# Fitting an antibody to a mixed surface on thioredoxin

How does a binder cover a surface on which nonpolar patches sit beside charges? Burying the patches is favorable, but a polar group stripped of water needs a new partner. This site on a bacterial thioredoxin presents both demands, across helices, strands and loops.

Target sequence: MSFITTYCSHCFTRNRLPVTHIDTSAKCGRCKALLFSQTPCLGKADNFDTLINSDIPVVVDFWASWCGPCQQFAPVFHEVAHELEPRMRFVKVDTEQQSTIAARYAIRSIPTLMVFKQGKLVNQINGSLPKSMFKQWLEQFMDV

Starting antibody Fv: VH: QVQLQQSDAELVKPGASVKISCKASGYSPDLLFFHWVKQKPEQGLEWIGYILDEVRLIKYNEKFKGKATLTADKSSSTAYMQLNSLTSEDSAVYFCKMATSSYWGQGTTLTVSS VL: DIVMTQSQKFMSTSLGNRVSVTCKASQNIGNDVAWFQQKPGQSPKTLIYSASYRYSGVPDRFTGSGSGTDFTLTINNVQSEDLAEYFCQQYHTEPYTFGGGTKLEIK

Modelled complex:
Amino acid sequence: MSFITTYCSHCFTRNRLPVTHIDTSAKCGRCKALLFSQTPCLGKADNFDTLINSDIPVVVDFWASWCGPCQQFAPVFHEVAHELEPRMRFVKVDTEQQSTIAARYAIRSIPTLMVFKQGKLVNQINGSLPKSMFKQWLEQFMDV
Amino acid sequence: QVQLQQSDAELVKPGASVKISCKASGYSPDLLFFHWVKQKPEQGLEWIGYILDEVRLIKYNEKFKGKATLTADKSSSTAYMQLNSLTSEDSAVYFCKMATSSYWGQGTTLTVSS
Amino acid sequence: DIVMTQSQKFMSTSLGNRVSVTCKASQNIGNDVAWFQQKPGQSPKTLIYSASYRYSGVPDRFTGSGSGTDFTLTINNVQSEDLAEYFCQQYHTEPYTFGGGTKLEIK
């Protein structure tokens, strides 16, 4: 039986579970909340390394509140998180509040989308995508 | 588990304003995405709009522009909808909901009567 | 605005039967459809999203199907607690719009 490790959406405790138990009803072993909230998590300096260190692929949206294209993409990111989690994990990083994270990844334009797997950056797009193209781009990183 | 608790029913006169609240619990307050829906008997459901406060985005159904004003308070995990210049056509049950939850708020009944 | 049409306003069935509720969109909306259940005197509860995915806690006798313009909510092995009104909603293009509803009665 194959196992994976990923973070809890509520308390960020790492959970190890069989691949056959990865569904929207899974509960965190520590806090008993839903393990997968089907909503983006807020990435901050104190949790970002935990969030990206997930066996389930993680897509990160780097944004700022003053960014018009970021504003228009945000509903799409939330909708796709609802539709695809737990096949992907979804994280948002406010580059204005998380300057250390933005500097680490040399964020020079927003929105920027980055996909991580087991802590490693595996792909990125500078800019945003229409909903159908965003889902199609993410499909290539998912294990079905 | 996410729960949405709305404010109590309101009985008001035409021309008044009302502010309906919707408090989320069991949820992170930083990434709240609230939708509002109007339900009148026999007229079905109408989407009023949403607020996604993280990016300062508020969207209204054109039908409700000027009627409804959406705000949020991140520190209390509460969304608000203010309805202005009330008429009998505004008498309805108003729901808040979040896109990621199977459950809606319990609804707030508004009665506008002279 | 995208019009969502539920052609049958009322349906009657018996316990254990299979019933299908249909919803037609006025234009191609891909899979951007949700289905709602509203029991008498209660707030709505979302059953299905993305045309075919069940929310956690929704019994597997509820299934959604279709894409593009034609969508179906199927209830297998109808139970007494399924007495409710069922609505579809599109979330493809703002303003988001609802079907007119289908009231299910159980004889």
């Amino acid at each position: 039986m194959s196992f994976i490790t990923t973070y809890c959406s509520h308390c960020f405790t790492r959970n190890r579970l069989p691949v056959t138990h990865i569904d929207t009803s899974a509960k965190c072993g520590r806090c008993k909340a839903l393990l997968f909230s089907q909503t983006p998590c807020l990435g901050k300096a104190d949790n970002f390394d935990t969030l990206i260190n997930s066996d389930i692929p993680v897509v990160v949206d780097f944004w700022a509140s003053w960014c018009g294209p970021c504003q228009q993409f945000a509903p799409v990111f939330h909708e796709v998180a609802h539709e695809l989690e737990p096949r992907m994990r979804f994280v948002k990083v406010d580059t204005e509040q998380q300057s250390t994270i933005a500097a680490r990844y040399a964020i020079r334009s927003i929105p920027t989308l980055m996909v991580f797997k087991q802590g490693k950056l595996v792909n990125q797009i500078n800019g945003s995508l229409p909903k159908s193209m965003f889902k199609q781009w993410l499909e290539q990183f998912m294990d079905v | 588990q996410v729960q949405l608790q709305q404010s109590d029913a309101e009985l008001v006169k035409p021309g008044a304003s009302v502010k309906i609240s919707c408090k989320a619990s069991g949820y992170s307050p930083d990434l709240l995405f609230f939708h509002w829906v109007k339900q009148k008997p026999e007229q079905g459901l109408e989407w009023i709009g949403y607020i996604l406060d993280e990016v300062r985005l508020i969207k209204y159904n054109e039908k409700f522009k000027g009627k409804a004003t959406l705000t949020a308070d991140k520190s209390s995990s509460t969304a608000y909808m203010q309805l202005n210049s009330l008429t009998s056509e505004d008498s309805a049950v108003y729901f808040c909901k979040m896109a990621t939850s199977s459950y809606w708020g319990q609804g707030t009944t508004l009665t506008v009567s002279s | 605005d995208i019009v969502m049409t539920q052609s049958q306003k009322f349906m009657s069935t018996s316990l254990g039967n299979r019933v299908s509720v249909t919803c037609k969109a006025s234009q191609n909306i891909g899979n951007d459809v949700a289905w709602f259940q509203q029991k008498p005197g209660q707030s709505p509860k979302t059953l299905i999203y993305s045309a075919s995915y069940r929310y956690s806690g929704v019994p597997d006798r509820f299934t959604g199907s279709g894409s593009g313009t034609d969508f179906t909510l199927t209830i297998n092995n109808v139970q007494s607690e399924d007495l409710a009104e069922y609505f579809c909603q599109q979330y493809h293009t703002e303003p988001y719009t609802f079907g007119g509803g289908t009231k299910l009665e159980i004889k």

All structures and binding outcomes here come from computation, with no experimental measurement. The prefixes H: and L: mark the binder's heavy and light chains, numbered sequentially, and unprefixed residues belong to the target. Each mutant is made from, and compared with, the baseline: the best design so far.

## The charged contacts of both chains

L:Tyr91→Phe pushes predicted binding downward. In CDR-L3, the tyrosine hydrogen-bonds to Glu83, whereas phenylalanine has no hydroxyl and only grazes Lys131. L:Tyr55 also loses its hydrogen bond to His82. The ring alone appears insufficient beside this carboxylate.

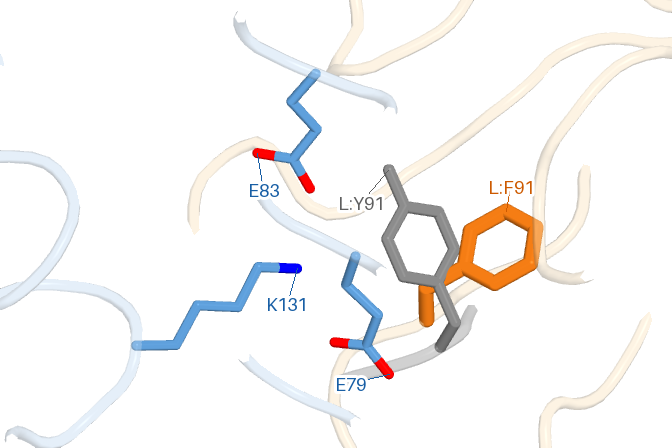
L:Tyr91→Phe with Glu79, Glu83 and Lys131; in the close-ups, old side chains are gray, new ones orange and target residues blue. Each close-up shows one of several predicted models, with close polar atoms joined by dashes; the text counts only contacts that most of the models share.

H:Glu54→Leu/L:Asp32→Val/L:Tyr53→Ser gives a large loss in predicted affinity, with no reliable binding geometry. In the baseline, H:Glu54 in CDR-H2 pairs with Lys92, L:Asp32 in CDR-L1 pairs with Lys131, and L:Tyr53 in CDR-L2 brushes Arg87. Removing two salt bridges is a plausible cause, though the changes cannot be separated.

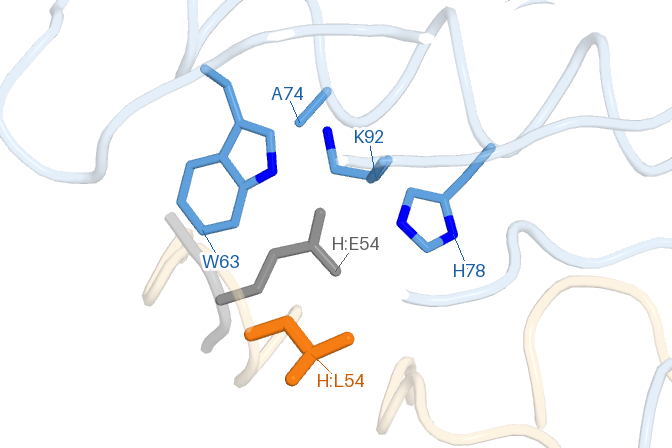
H:Glu54→Leu, overlaid on the earlier pose, with Trp63, His78 and Lys92.

H:Leu31→Arg/L:Ser50→Glu is probably a far worse binder, and the model cannot place it convincingly. The CDR-H1 leucine rests against Pro40, Leu42 and Lys92, and the CDR-L2 serine against Glu83. Each change brings a charge toward one of the same sign, so either could cause repulsion.

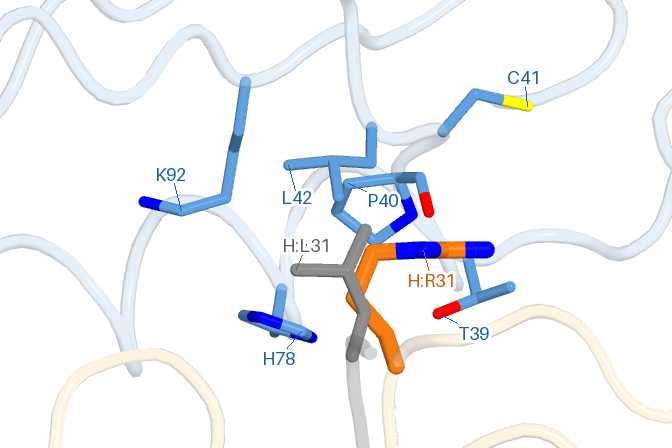
H:Leu31→Arg, overlaid on the earlier pose, with Pro40, Leu42 and Lys92.

## CDR-H2 and the surface around His78

H:Glu54→Asp may leave the binder about as potent as the baseline, and is not adopted. The shorter acid keeps the Lys92 salt bridge but gives up packing against Trp63 and Lys92 and a hydrogen bond to His78. The charge pair seems to be what counts.

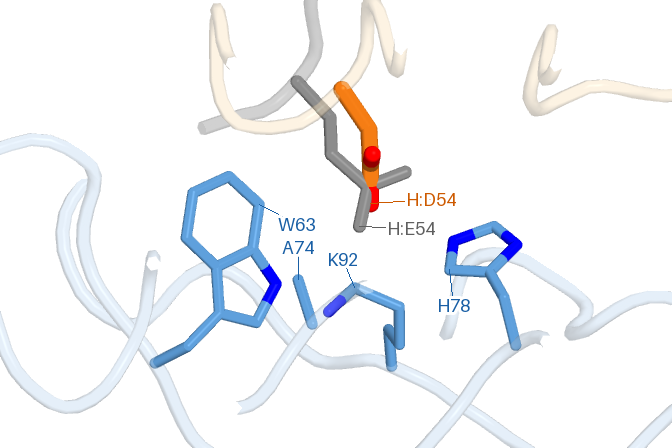
H:Glu54→Asp with Trp63, His78 and Lys92.

H:Leu52→Asn sends predicted binding sharply downward, leaving no trustworthy pose. Leucine covers Ala74, Pro75 and His78 on a target helix. Asparagine is similar in size, but its amide needs hydrogen-bond partners that this largely nonpolar patch probably cannot supply.

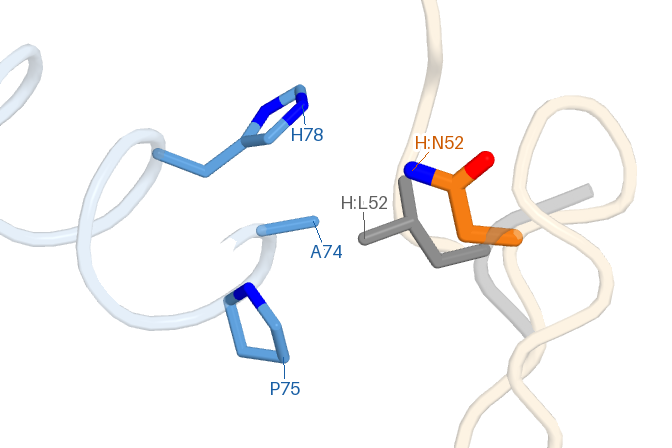
H:Leu52→Asn, overlaid on the earlier pose, with Ala74, Pro75 and His78.

## The light chain around Glu83

L:Tyr49→Gln brings a large drop in predicted affinity. This framework tyrosine hydrogen-bonds to Gln38 while lying against His82 and Glu83, and without it the complex is too uncertain to interpret. Glutamine can form hydrogen bonds but presumably cannot replace the ring's reach and broad face.

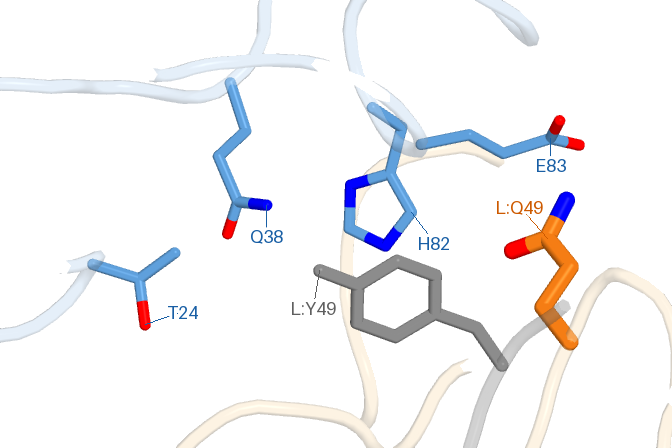
L:Tyr49→Gln with Gln38, His82 and Glu83.

L:Asp32→Gly is probably a much weaker binder, with no dependable pose. The aspartate sits uncomfortably near Glu83 but forms a salt bridge with Lys131. Glycine removes both interactions and may loosen the loop. The attraction apparently outweighs the repulsion.

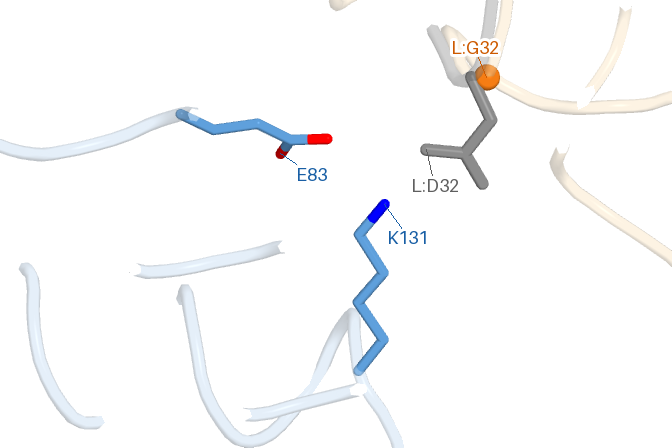
L:Asp32→Gly, overlaid on the earlier pose, with Glu83 and Lys131.

H:Asp30→Ala/L:Asp32→Thr may make the binder far less potent, and its placement is again unresolved. The first change trims a CDR-H1 side chain touching Leu42, and the second removes the partner of Lys131. Neither is isolated, but all three mutants lacking L:Asp32 fare badly, which points to its charge.

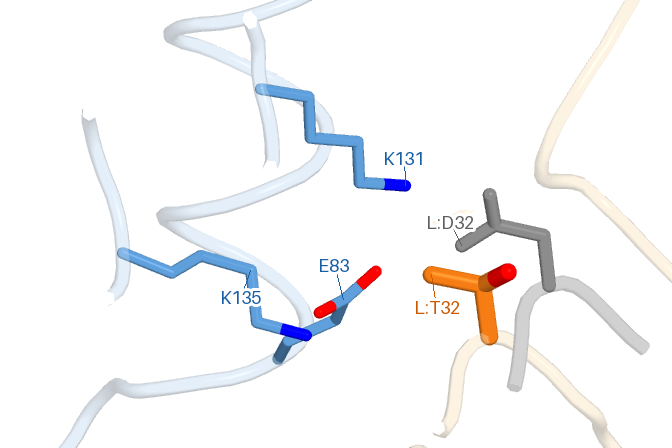
L:Asp32→Thr with Glu83, Lys131 and Lys135.

L:Ser50→Pro lowers predicted binding. Proline still touches Glu83, and L:Asp32 gains a salt bridge to Lys135. However, H:Thr100 and L:Tyr55 no longer pack against His82, nor H:Glu54 against Lys92. The constrained backbone may shift how the whole antibody sits.

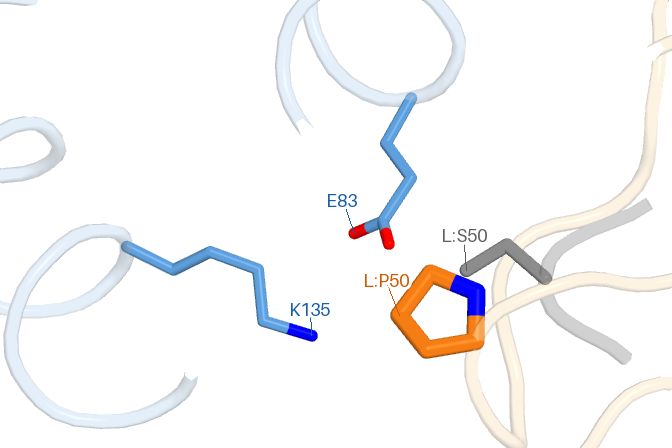
L:Ser50→Pro with Glu83 and Lys135.

## The helix face from His78 to His82

H:Ala99→Leu yields a gain in predicted affinity and becomes the baseline. Alanine in CDR-H3 makes no lasting target contact, while leucine just reaches Glu79 and His82. It may fill spare room, although such light contacts explain little, and the hydrogen bond from L:Tyr55 to His82 is lost.

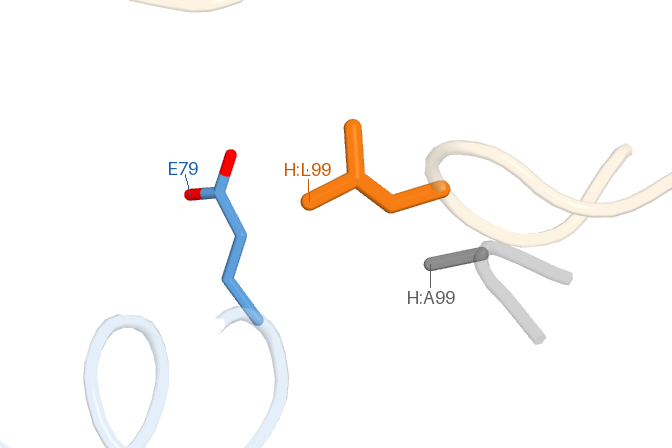
H:Ala99→Leu with Glu79.

H:Glu54→Asp, on this new background, is probably a better binder and is carried forward. Aspartate gives up glutamate's packing but now keeps both the Lys92 salt bridge and the His78 hydrogen bond. H:Tyr50 gains contact with Pro75, and H:Leu99 packs against His78 and makes a backbone hydrogen bond to His82. The shorter acid may let the heavy chain settle closer. A change's value can depend on its background.

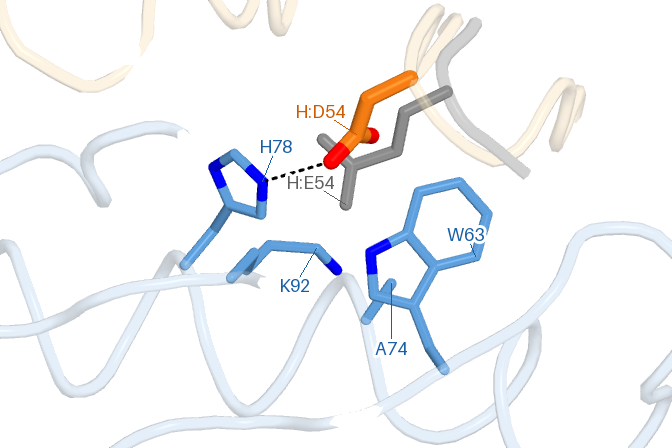
H:Glu54→Asp with Trp63, Ala74, His78 and Lys92.

L:Tyr55→Arg may render the binder less potent, so the baseline stays. The CDR-L2 tyrosine lies against His82, but arginine finds no steady partner. H:Leu99 loses its newly gained contacts, and H:Thr100 leaves His82. A long, unpaired cation may disturb this junction between the chains.

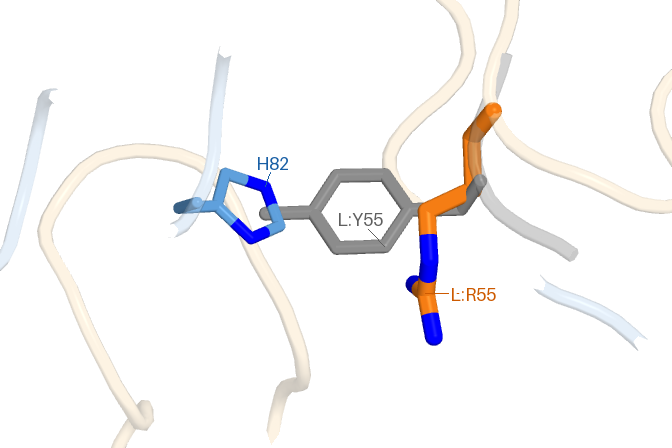
L:Tyr55→Arg with His82.

H:Ser28→Pro/L:Tyr96→Arg raises predicted binding, and both changes enter the baseline. In CDR-L3, a hydrogen bond to Glu79 becomes a salt bridge. Neither residue at H:28 touches the target steadily, though proline could stiffen CDR-H1, where H:Asp30 loses contact with Leu42. The charge pair is an appealing explanation, but the credit cannot be divided.

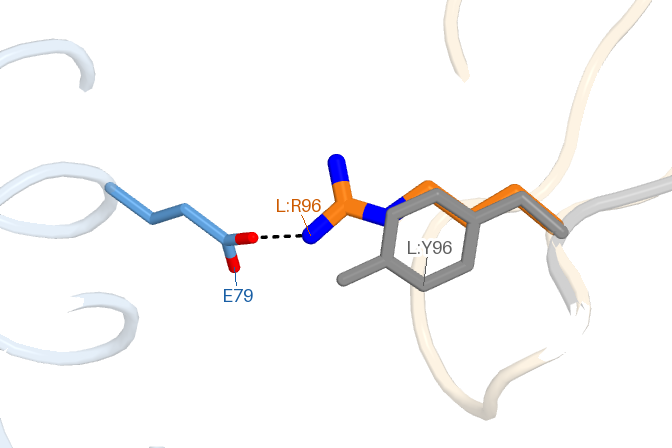
L:Tyr96→Arg with Glu79.

H:Leu99→His/L:Arg96→Asn leaves predicted affinity about level and is not kept. Histidine only skims His78, Glu79 and His82, where leucine packs, and asparagine abandons Glu79. H:Asp54 trades its His78 hydrogen bond for contact with Trp63, and other packing at Gln38 and Glu83 is lost. The contacts do not explain the tie, which cautions against calling the Glu79 salt bridge essential.

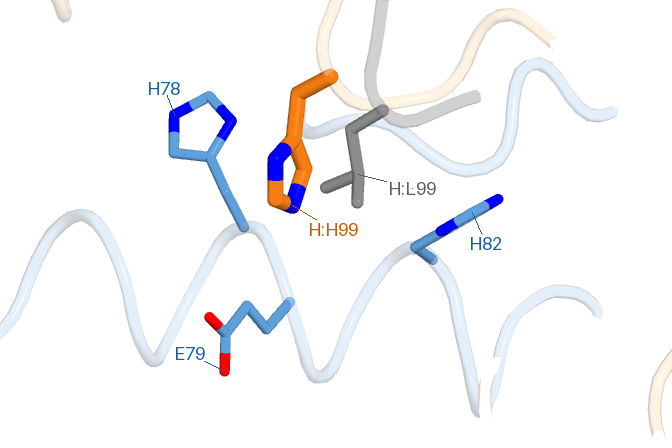
H:Leu99→His with His78, Glu79 and His82.

## The CDR-H1 and CDR-L2 flanks

H:Leu31→Thr/L:Tyr53→Ser/L:Tyr55→Asn is probably a stronger binder and replaces the baseline. Threonine retains contact with Leu42 and His78 and hydrogen-bonds to the backbone of Pro40. Next door, H:Asp30 regains Leu42 and hydrogen-bonds to its backbone. The two tyrosines give up hydrogen bonds to Arg87 and His82 respectively, and their replacements make no steady target contact. A better CDR-H1 fit may outweigh those losses, though no single change is isolated.

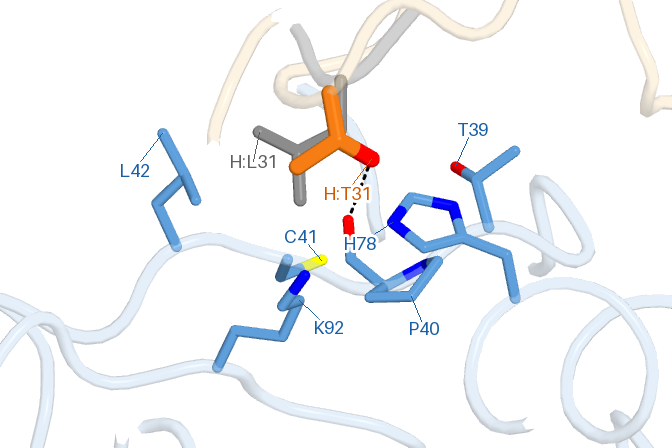
H:Leu31→Thr with Pro40, Leu42 and His78.

H:Pro29→Ser/L:Tyr49→Trp may make the binder less potent, and is set aside. Serine exchanges proline's packing on Thr39 for a hydrogen bond. Tryptophan still covers His82 and Glu83 but loses the bond to Gln38. H:Pro28 gains contacts with His10 and Ser37, and H:Asp54 with Lys92, while H:Tyr27 lets go of His10, Cys31 and Ala33. Either the rearranged loop or the missing tyrosine hydroxyl could be responsible.

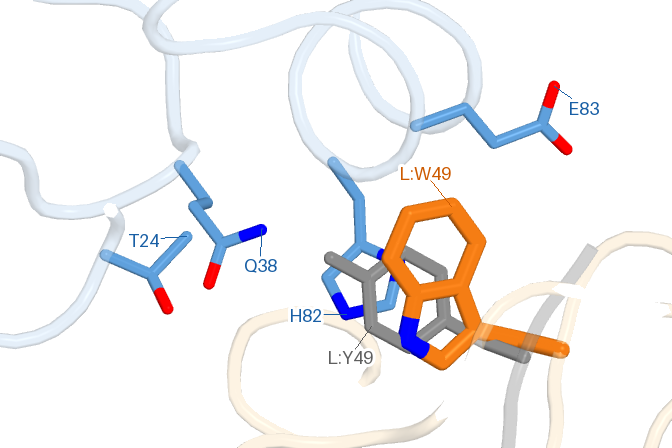
L:Tyr49→Trp with Gln38, His82 and Glu83.

## What this target asks of a binder

The best design carries H:Ser28→Pro/H:Leu31→Thr/H:Glu54→Asp/H:Ala99→Leu/L:Tyr53→Ser/L:Tyr55→Asn/L:Tyr96→Arg. It is predicted to bind far better than the start, with a confidently modelled interface.

Final sequences: VH: QVQLQQSDAELVKPGASVKISCKASGYPPDTLFFHWVKQKPEQGLEWIGYILDDVRLIKYNEKFKGKATLTADKSSSTAYMQLNSLTSEDSAVYFCKMLTSSYWGQGTTLTVSS VL: DIVMTQSQKFMSTSLGNRVSVTCKASQNIGNDVAWFQQKPGQSPKTLIYSASSRNSGVPDRFTGSGSGTDFTLTINNVQSEDLAEYFCQQYHTEPRTFGGGTKLEIK

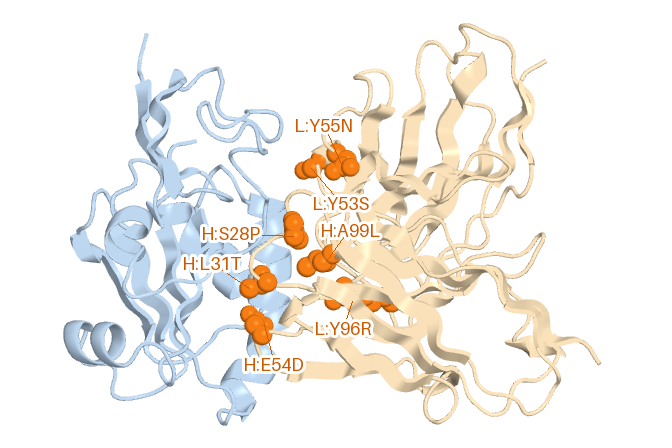
The whole final complex, with the target pale blue, the binder pale orange and side chains that differ from the start as orange spheres.

The predictions favor nonpolar cover over Ala74, Pro75 and His78. Leucine at H:52 has the clearest support, and leucine at H:99 improves on alanine. H:Phe33, H:Tyr50, H:Val55 and H:Leu57 complete this cover, though they are never varied.

Around it, the predictions favor well-placed polar partners: acids at H:54 for Lys92 and L:32 for Lys131, and tyrosines at L:49 for Gln38 and L:91 for Glu83. Threonine at H:31, bonding to the Pro40 backbone, and arginine at L:96, facing Glu79, have support only in combination with other changes. The tyrosines at L:53 and L:55 appear dispensable in the final setting.

The predictions argue against an amide at H:52 or L:49, removing either lysine's acidic partner or the L:91 hydroxyl, proline at L:50 and arginine at L:55. Less certainly, they also disfavor new charges that face target charges of the same sign.